Side-chain edits at the interface of an antibody Fv and an HPr protein

The starting design was an antibody Fv that sat across helices and loops of its target, an Oscillospiraceae protein annotated as PTS HPr component phosphorylation site. All structures and outcomes described here were computed, and none was measured by experiment.

Target sequence: MVTEYTAYKIRFTTVKEVQQFIRLANMVGYTIDLKQSHYCVNASSIVGIFALDLENEVIMFVPTEHEKNAEEMFAEFIIK

Starting design: VH: EVQLVQSGAEVKKPGASVKVSCKASGYTFTDYLMHWVRQAPGQGLEWMGRIIILLGITNYAQKFQGRVTMTRDTSISTAYMELSRLRSDDTAVYYCARKRLLYWGQGTLVTVSS VL: QSVLTQPPSVSEAPRQRVTISCSGSSSDLDGVAVHWYQQLPGKAPKLLIYYNNKRPAGVSDRFSGSKSGTSASLAISGLQSEDEADYYCAAFILRIVEKVFGGGTKLTVL

Co-folded model of the target and the binder:
Amino acid sequence: MVTEYTAYKIRFTTVKEVQQFIRLANMVGYTIDLKQSHYCVNASSIVGIFALDLENEVIMFVPTEHEKNAEEMFAEFIIK
Amino acid sequence: EVQLVQSGAEVKKPGASVKVSCKASGYTFTDYLMHWVRQAPGQGLEWMGRIIILLGITNYAQKFQGRVTMTRDTSISTAYMELSRLRSDDTAVYYCARKRLLYWGQGTLVTVSS
Amino acid sequence: QSVLTQPPSVSEAPRQRVTISCSGSSSDLDGVAVHWYQQLPGKAPKLLIYYNNKRPAGVSDRFSGSKSGTSASLAISGLQSEDEADYYCAAFILRIVEKVFGGGTKLTVL
Repeated sequence: MVTEYTAYKIRFTTVKEVQQFIRLANMVGYTIDLKQSHYCVNASSIVGIFALDLENEVIMFVPTEHEKNAEEMFAEFIIK
Repeated sequence: EVQLVQSGAEVKKPGASVKVSCKASGYTFTDYLMHWVRQAPGQGLEWMGRIIILLGITNYAQKFQGRVTMTRDTSISTAYMELSRLRSDDTAVYYCARKRLLYWGQGTLVTVSS
Repeated sequence: QSVLTQPPSVSEAPRQRVTISCSGSSSDLDGVAVHWYQQLPGKAPKLLIYYNNKRPAGVSDRFSGSKSGTSASLAISGLQSEDEADYYCAAFILRIVEKVFGGGTKLTVL
């Protein structure tokens, strides 16, 4: 079985947004990966997220079957 | 309207510690990271580390690991950087800065001399 | 051995164009945003360019940035005497989880 992923560009404006993102990532019941350059971390991992450059764009990967939910739940973070 | 106001210049002897303060105004202090950057006389900029103000989580440059401590007091919107076991090559201007280093404090000269 | 390498100095005549380079390894700079800072004598640094090529409000369009792979450039056109300053590139280096500055470039307008 091959899981397809949909990618979104995201950005965090404040630390409270990072906290909210982590809470949502832990609530949604599917795995979210974050990528920056060639580094990839699990979005549910506090340690992983704070190893990224939080003042720069991050790519969020979501299983395609959950993209509608992700677009709704993470709308405030997604850049067009 | 964003302001970062740092404590005044200090003169220290080798082996001592210094604690520089950075008082923030014009924004919600806990919303952002605070970086500390220093510059020795005639030298370039050197990143020392940063603190995530809301959570108190720190990340220090390897060069300063074990000698630097970054803290904050959210009740007075103030960040602190303490550098211990000072030596003469720690003589520098120390800056706090925020938001992708868009906003900088005025700098604090720390002179280490015997 | 700086992670980000800049020439120590550049010079050019008034009204001309100058570029300042910033380079690093592919493992450090591929896919990584580069920022540029101006430091006038006696002043704190000022952000000129962020995310490779974006200008904050209030920065003249005489300043531009670009990045290609392991090299970034700051270009300054229409040079003026008040452009004499030190210029630094910076990036967050994911390998070491640190923000790093280049060594700086002193610009002289002759």

Numbering is sequential along each chain; binder residues are marked VH or VL, and unmarked residues belong to the target. VH Ile52, Leu54, Leu55 and Ile57 formed a hydrophobic cluster over the target's Val15 and Phe50. The third VL loop lay against Tyr39, Ala51 and Leu52, while VH Arg100 and VL Tyr51 met Glu55 near Arg11. This design was the initial reference, the running best on which each candidate was built and against which it was judged.

The first candidate had serine in place of VH Asp31, histidine in place of both VH Arg100 and VL Val32, and glutamate in place of VL Lys54. It ranked far worse. VH Asp31 had lain against Thr14, and VH Arg100 had hydrogen-bonded to Glu55. Two positive charges near Arg11 were removed, yet the Fv could not be placed reliably, so no single edit could be blamed.

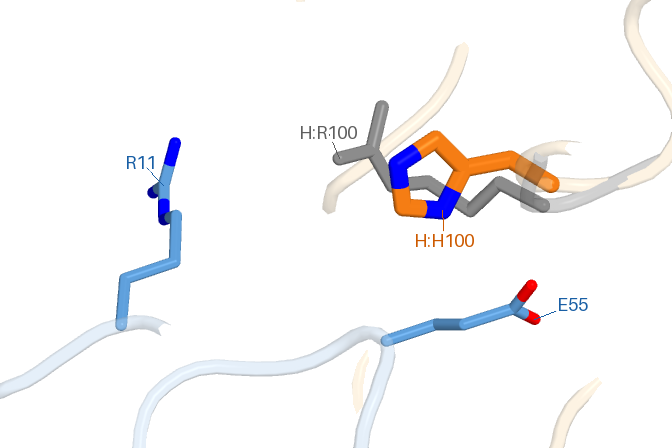
Histidine (orange) in place of VH Arg100 (gray), with target Arg11 and Glu55 in blue. Throughout, dashed lines are the polar contacts of just the one model drawn; a bond that most other predictions lack is treated as absent in the text.

Leucine in place of VH Ile57 left predicted binding about the same. Both isomers rested on Phe50, suggesting that this contact tolerated a shift in branching. Isoleucine was retained.

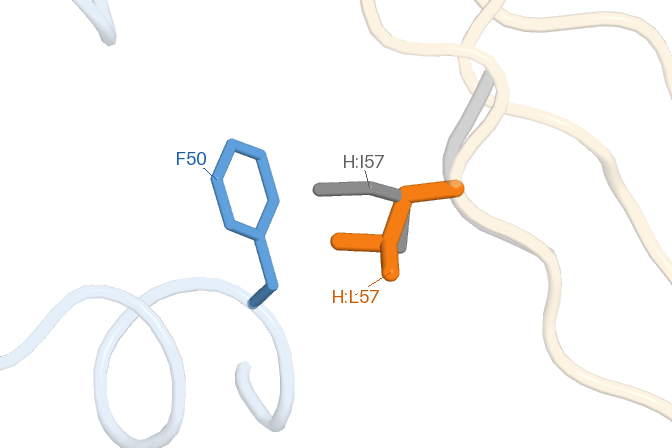
Leucine in place of VH Ile57, with target Phe50.

With alanine in place of VH Arg50, tyrosine in place of VL Gly31, serine in place of VL Ala33 and leucine in place of VL Val97, the modelled interface deteriorated sharply. Alanine could not supply the arginine's hydrogen bond to the Phe50 backbone, and the residue facing Ala51 had changed shape. Without a dependable model of the complex, the cause remained open.

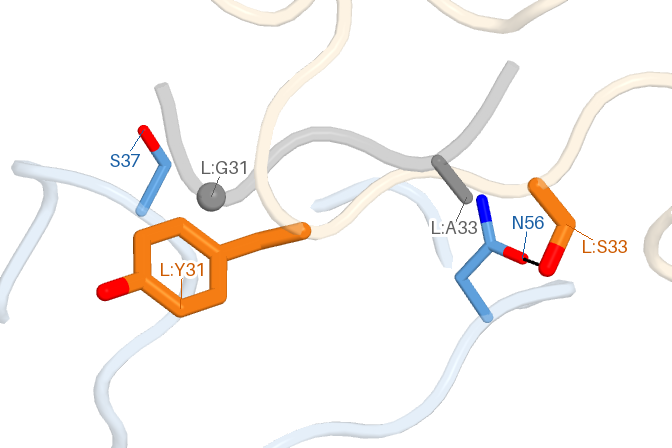
Serine in place of VL Ala33 and tyrosine in place of VL Gly31, with target Ser37 and Asn56.

Glycine in place of VH Leu54 ranked about level with the reference and was not kept. Contacts with Val15 and Lys16 disappeared, while VH Arg100 lost both a hydrogen bond to Glu55 and its proximity to Arg11. Either the leucine contributed little or these changes offset one another.

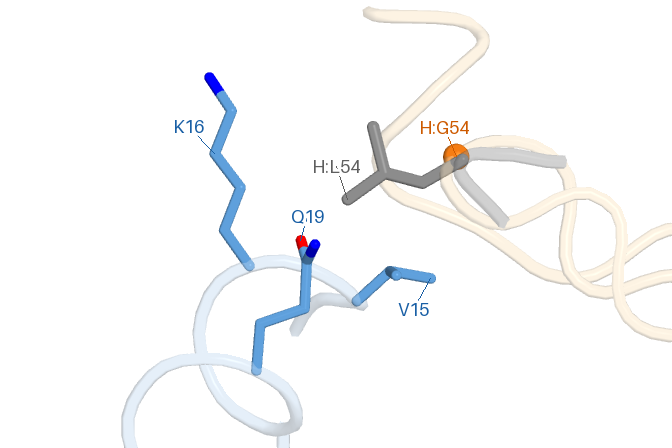
Glycine in place of VH Leu54, with target Val15, Lys16 and Gln19.

Valine in place of VH Leu55, with proline in place of VL Leu94, made predicted binding much weaker. The VH leucine had covered Val15 and Phe50, and the VL leucine Gln36, Tyr39 and Leu52. Two hydrophobic patches were thus altered at once, and the new arrangement was too uncertain to show which mattered.

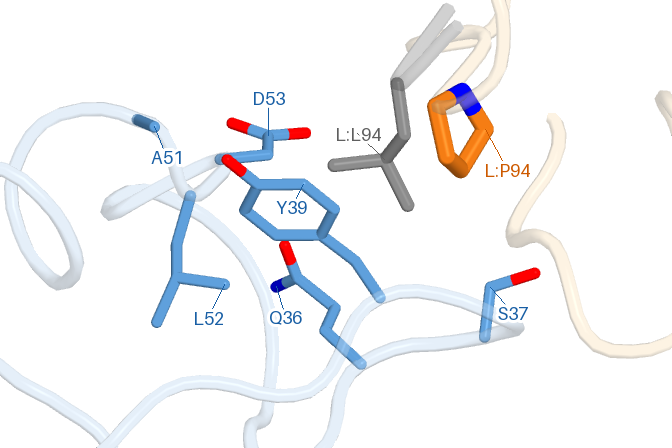
Proline in place of VL Leu94, with target residues including Gln36, Tyr39 and Leu52.

The next candidate carried tryptophan in place of VH Tyr32, leucine in place of VH Ile52, tyrosine in place of VH Leu54 and arginine in place of VL Tyr51. It ranked worse. The VH residues had lined Thr14, Val15 and Lys16, and VL Tyr51 had hydrogen-bonded to Arg11 and Glu55. An arginine there might have repelled Arg11, but no trustworthy geometry emerged to confirm this.

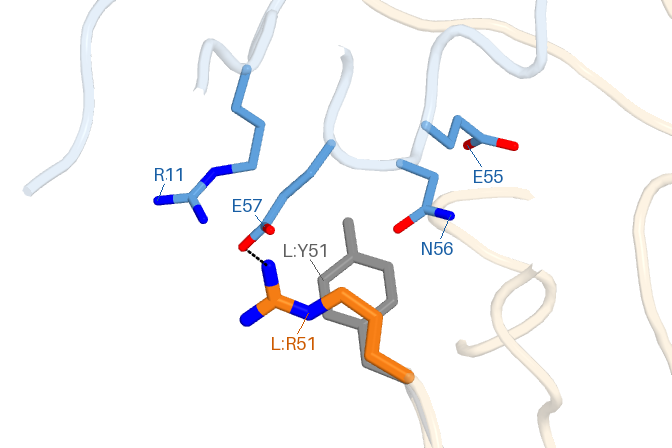
Arginine in place of VL Tyr51, with target Arg11, Glu55, Asn56 and Glu57.

Histidine in place of both VH Arg100 and VL Tyr51 improved the modelled interface, and this candidate became the reference. Each histidine hydrogen-bonded to the Glu55 backbone, and neither engaged Arg11. Being mostly neutral, histidine at VH 100 plausibly relieved charge repulsion while preserving polar contact. That edit had also been in the first candidate, however, so it was no guarantee of a gain.

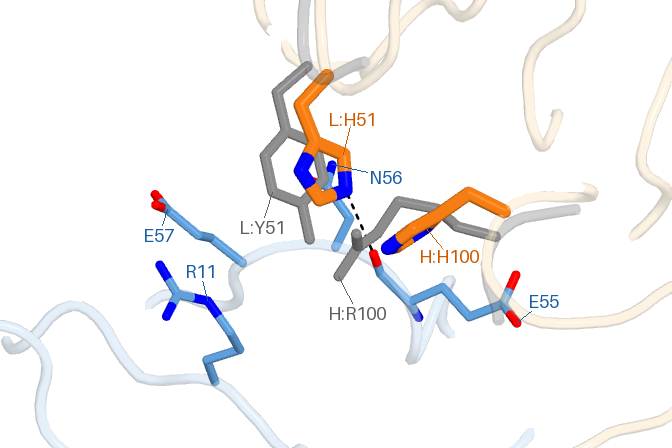
Histidines in place of VH Arg100 and VL Tyr51, with target Arg11, Glu55, Asn56 and Glu57.

Tyrosine in place of VH Ile52 was then combined with valine in place of VL Asp30, aspartate in place of VL Leu94 and isoleucine in place of VL Val97. Predicted binding was far weaker. The model settled on no clear placement. Tyrosine may have crowded Val15 and Phe50, or aspartate may have been costly to bury against Tyr39 and Leu52.

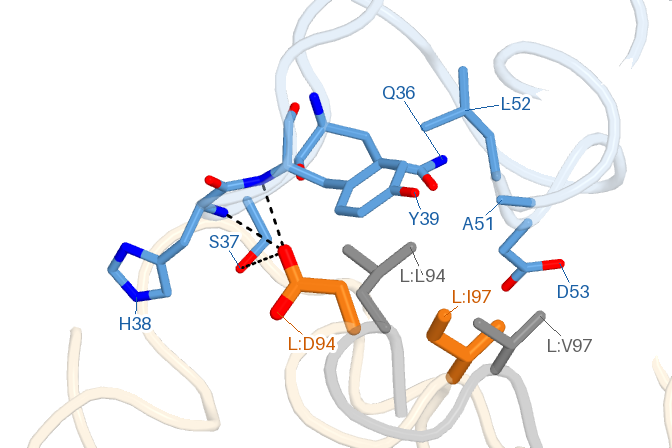
Aspartate in place of VL Leu94 and isoleucine in place of VL Val97, with target residues including Tyr39, Ala51 and Leu52.

A candidate with proline in place of VL Leu94 and isoleucine in place of VL Arg95 ranked better and was carried forward. Proline kept the contacts with Tyr39 and Leu52 but gave up Gln36. Where arginine had only grazed Tyr39, isoleucine lay against it and formed a main-chain hydrogen bond with Ala51. This closer fit apparently outweighed losses elsewhere, including the bond from VH His35 to Glu55. The proline's earlier setback may therefore have reflected the accompanying VH Val55, or the absence of VL Ile95.

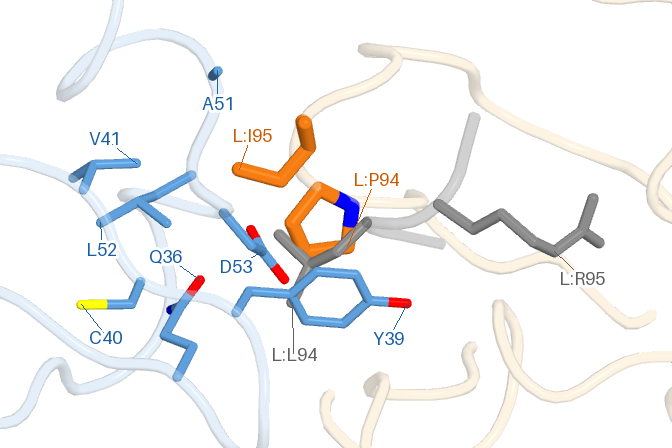
Proline in place of VL Leu94 and isoleucine in place of VL Arg95, with target residues including Tyr39, Ala51 and Leu52.

With serine in place of VH Leu54 and proline in place of VH Leu55, the modelled interface deteriorated greatly. The leucines had covered Val15, Lys16, Gln19 and Phe50, whereas the new pair merely brushed Val15 and Gln19. Since glycine had been tolerated at VH 54, the loss of hydrophobic reach at VH 55 was the likelier cause.

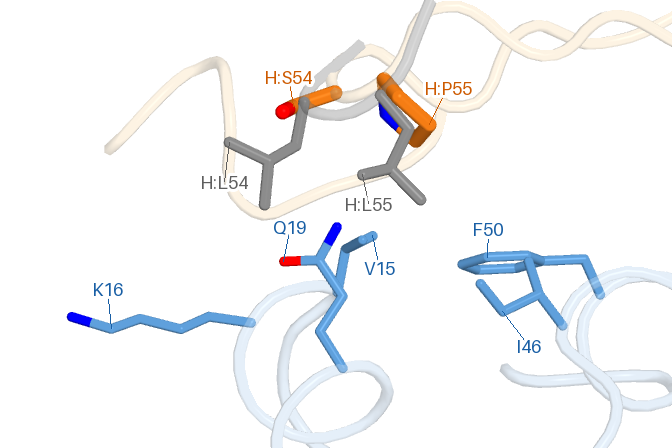
Serine in place of VH Leu54 and proline in place of VH Leu55, with target Val15, Lys16, Gln19, Ile46 and Phe50.

Proline in place of VL Ala33 gave stronger predicted binding and a new reference. Both residues only skimmed the target near Asn56, so direct contact did not explain the gain. Nearby, VL Asp30 regained a backbone hydrogen bond to Ser37 and VL Val32 left Tyr39, suggesting that proline acted through the shape of the loop.

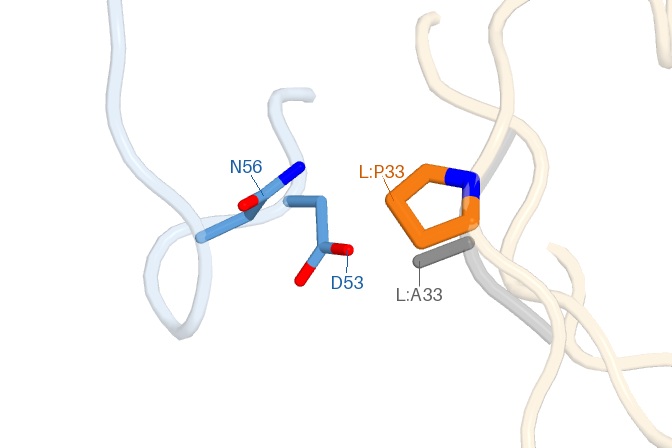
Proline in place of VL Ala33, with target Asp53 and Asn56.

Alanine in place of VH Asp31, paired with proline in place of VL Ile95, ranked far worse. The original residues had touched Thr14 and Tyr39 and made main-chain hydrogen bonds with Val15 and Ala51, respectively. Proline restricts the backbone and lacks an amide hydrogen, so it may have broken the Ala51 bond, although the complex was too poorly defined to tell.

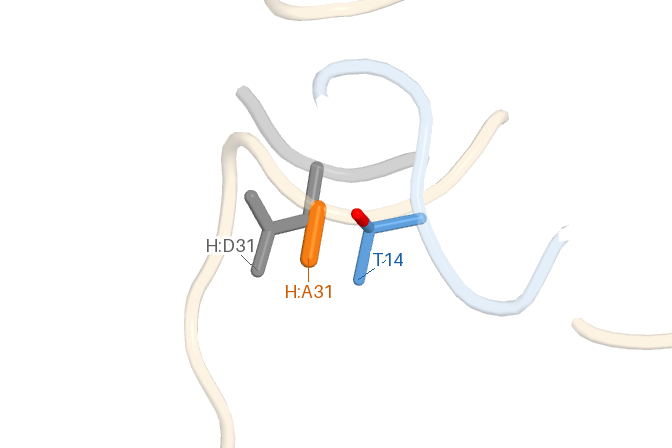
Alanine in place of VH Asp31, with target Thr14.

Restoring tyrosine in place of VL His51 left the ranking essentially unchanged, and the reference stood. Tyrosine kept the bond to the Glu55 backbone and added others to Asp53 and the Asn56 backbone. These perhaps only repaid the cost of stripping water from polar groups.

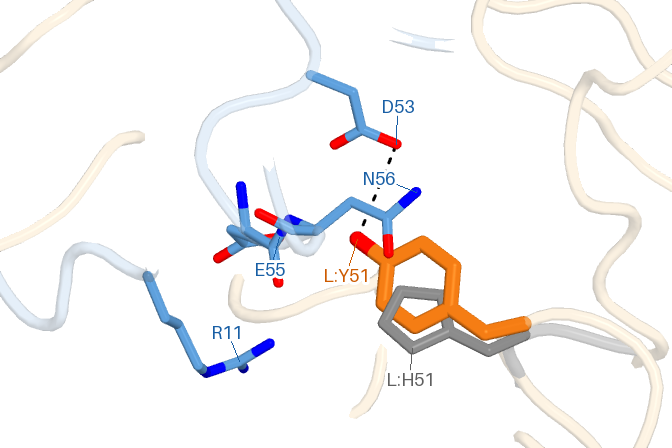
Tyrosine in place of VL His51, with target Arg11, Asp53, Glu55 and Asn56.

With tyrosine in place of VH His35, predicted binding was much as before, and the edit was not kept. The histidine no longer made any consistent contact with the target, and the larger ring only grazed Glu55, so the position appeared to contribute little in this design.

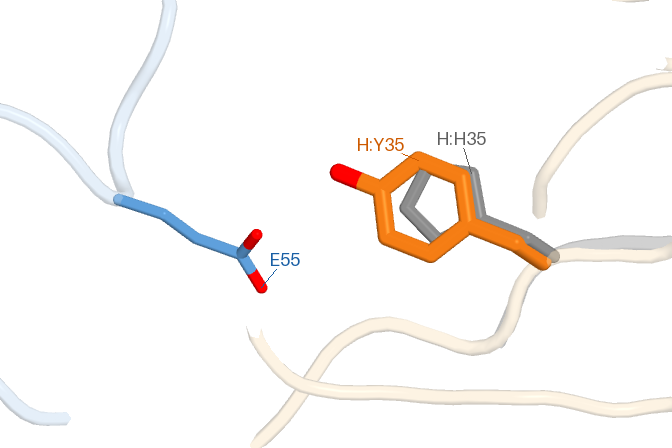
Tyrosine in place of VH His35, with target Glu55.

Another candidate had phenylalanine in place of VH Leu55 and tyrosine in place of each of VH Leu33, VL Gly31 and VL His51. The modelled interface improved, and all four edits were kept. VH Phe55 held Val15 and Phe50 while reaching Gln19 and Ile46, and VH Tyr33 pressed on Val15 and Phe50 where leucine had scarcely made contact. VL Tyr31 met His38, and VL Tyr51 bonded to Asp53 and Asn56, although the first VL loop lost backbone bonds to Ser37 and Tyr39. Broader aromatic coverage probably helped. VL Tyr51 had made no difference alone, and the other edits were not isolated.

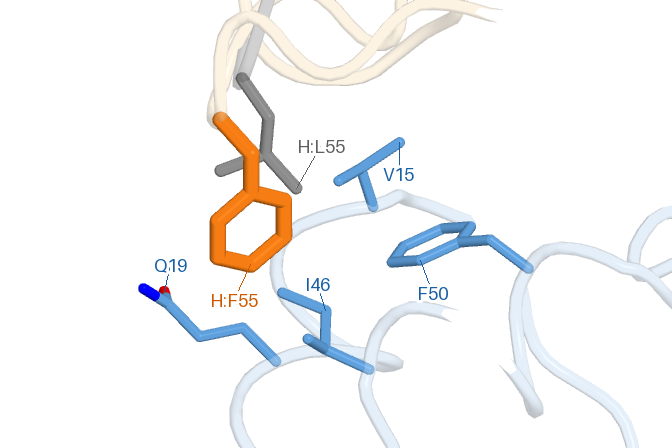
Phenylalanine in place of VH Leu55, with target Val15, Gln19, Ile46 and Phe50.

This candidate was the best overall, ranking far better than the starting design, and its interface was predicted with confidence.

Final design: VH: EVQLVQSGAEVKKPGASVKVSCKASGYTFTDYYMHWVRQAPGQGLEWMGRIIILFGITNYAQKFQGRVTMTRDTSISTAYMELSRLRSDDTAVYYCARKHLLYWGQGTLVTVSS VL: QSVLTQPPSVSEAPRQRVTISCSGSSSDLDYVPVHWYQQLPGKAPKLLIYYNNKRPAGVSDRFSGSKSGTSASLAISGLQSEDEADYYCAAFIPIIVEKVFGGGTKLTVL

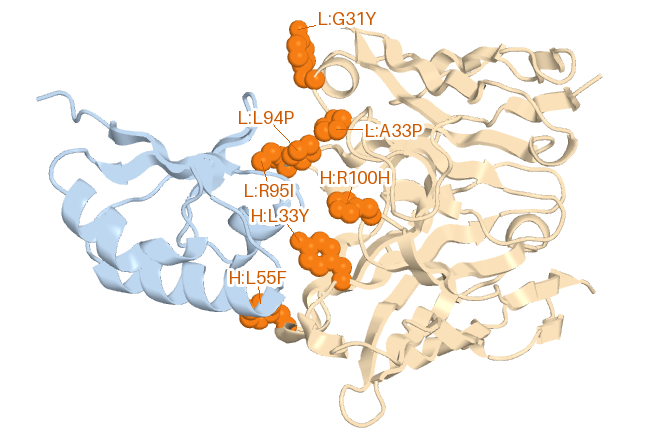
The final complex, with the target pale blue, the binder pale orange and side chains that differ from the start as orange spheres.

Taken together, the predictions favored large hydrophobic side chains over the target's Val15, Ile46 and Phe50, supplied by aromatics at VH 33 and 55 and isoleucines at VH 52 and 57. Around Tyr39, Ala51 and Leu52 they favored a nonpolar loop carrying VL Phe92, Pro94, Ile95 and Val97. The polar stretch from Asp53 to Asn56 suited largely neutral hydrogen-bonding rings, histidine at VH 100 and histidine or tyrosine at VL 51, with proline nearby at VL 33. Hydrogen bonds from VH Asp31 and VH Arg50 to the target backbone persisted in the best design. The features to avoid, all inferred from combined edits, were short side chains at VH 55, a charge at VL 94, proline at VL 95, removal of VH Asp31 or VH Arg50, and arginine facing the target's Arg11.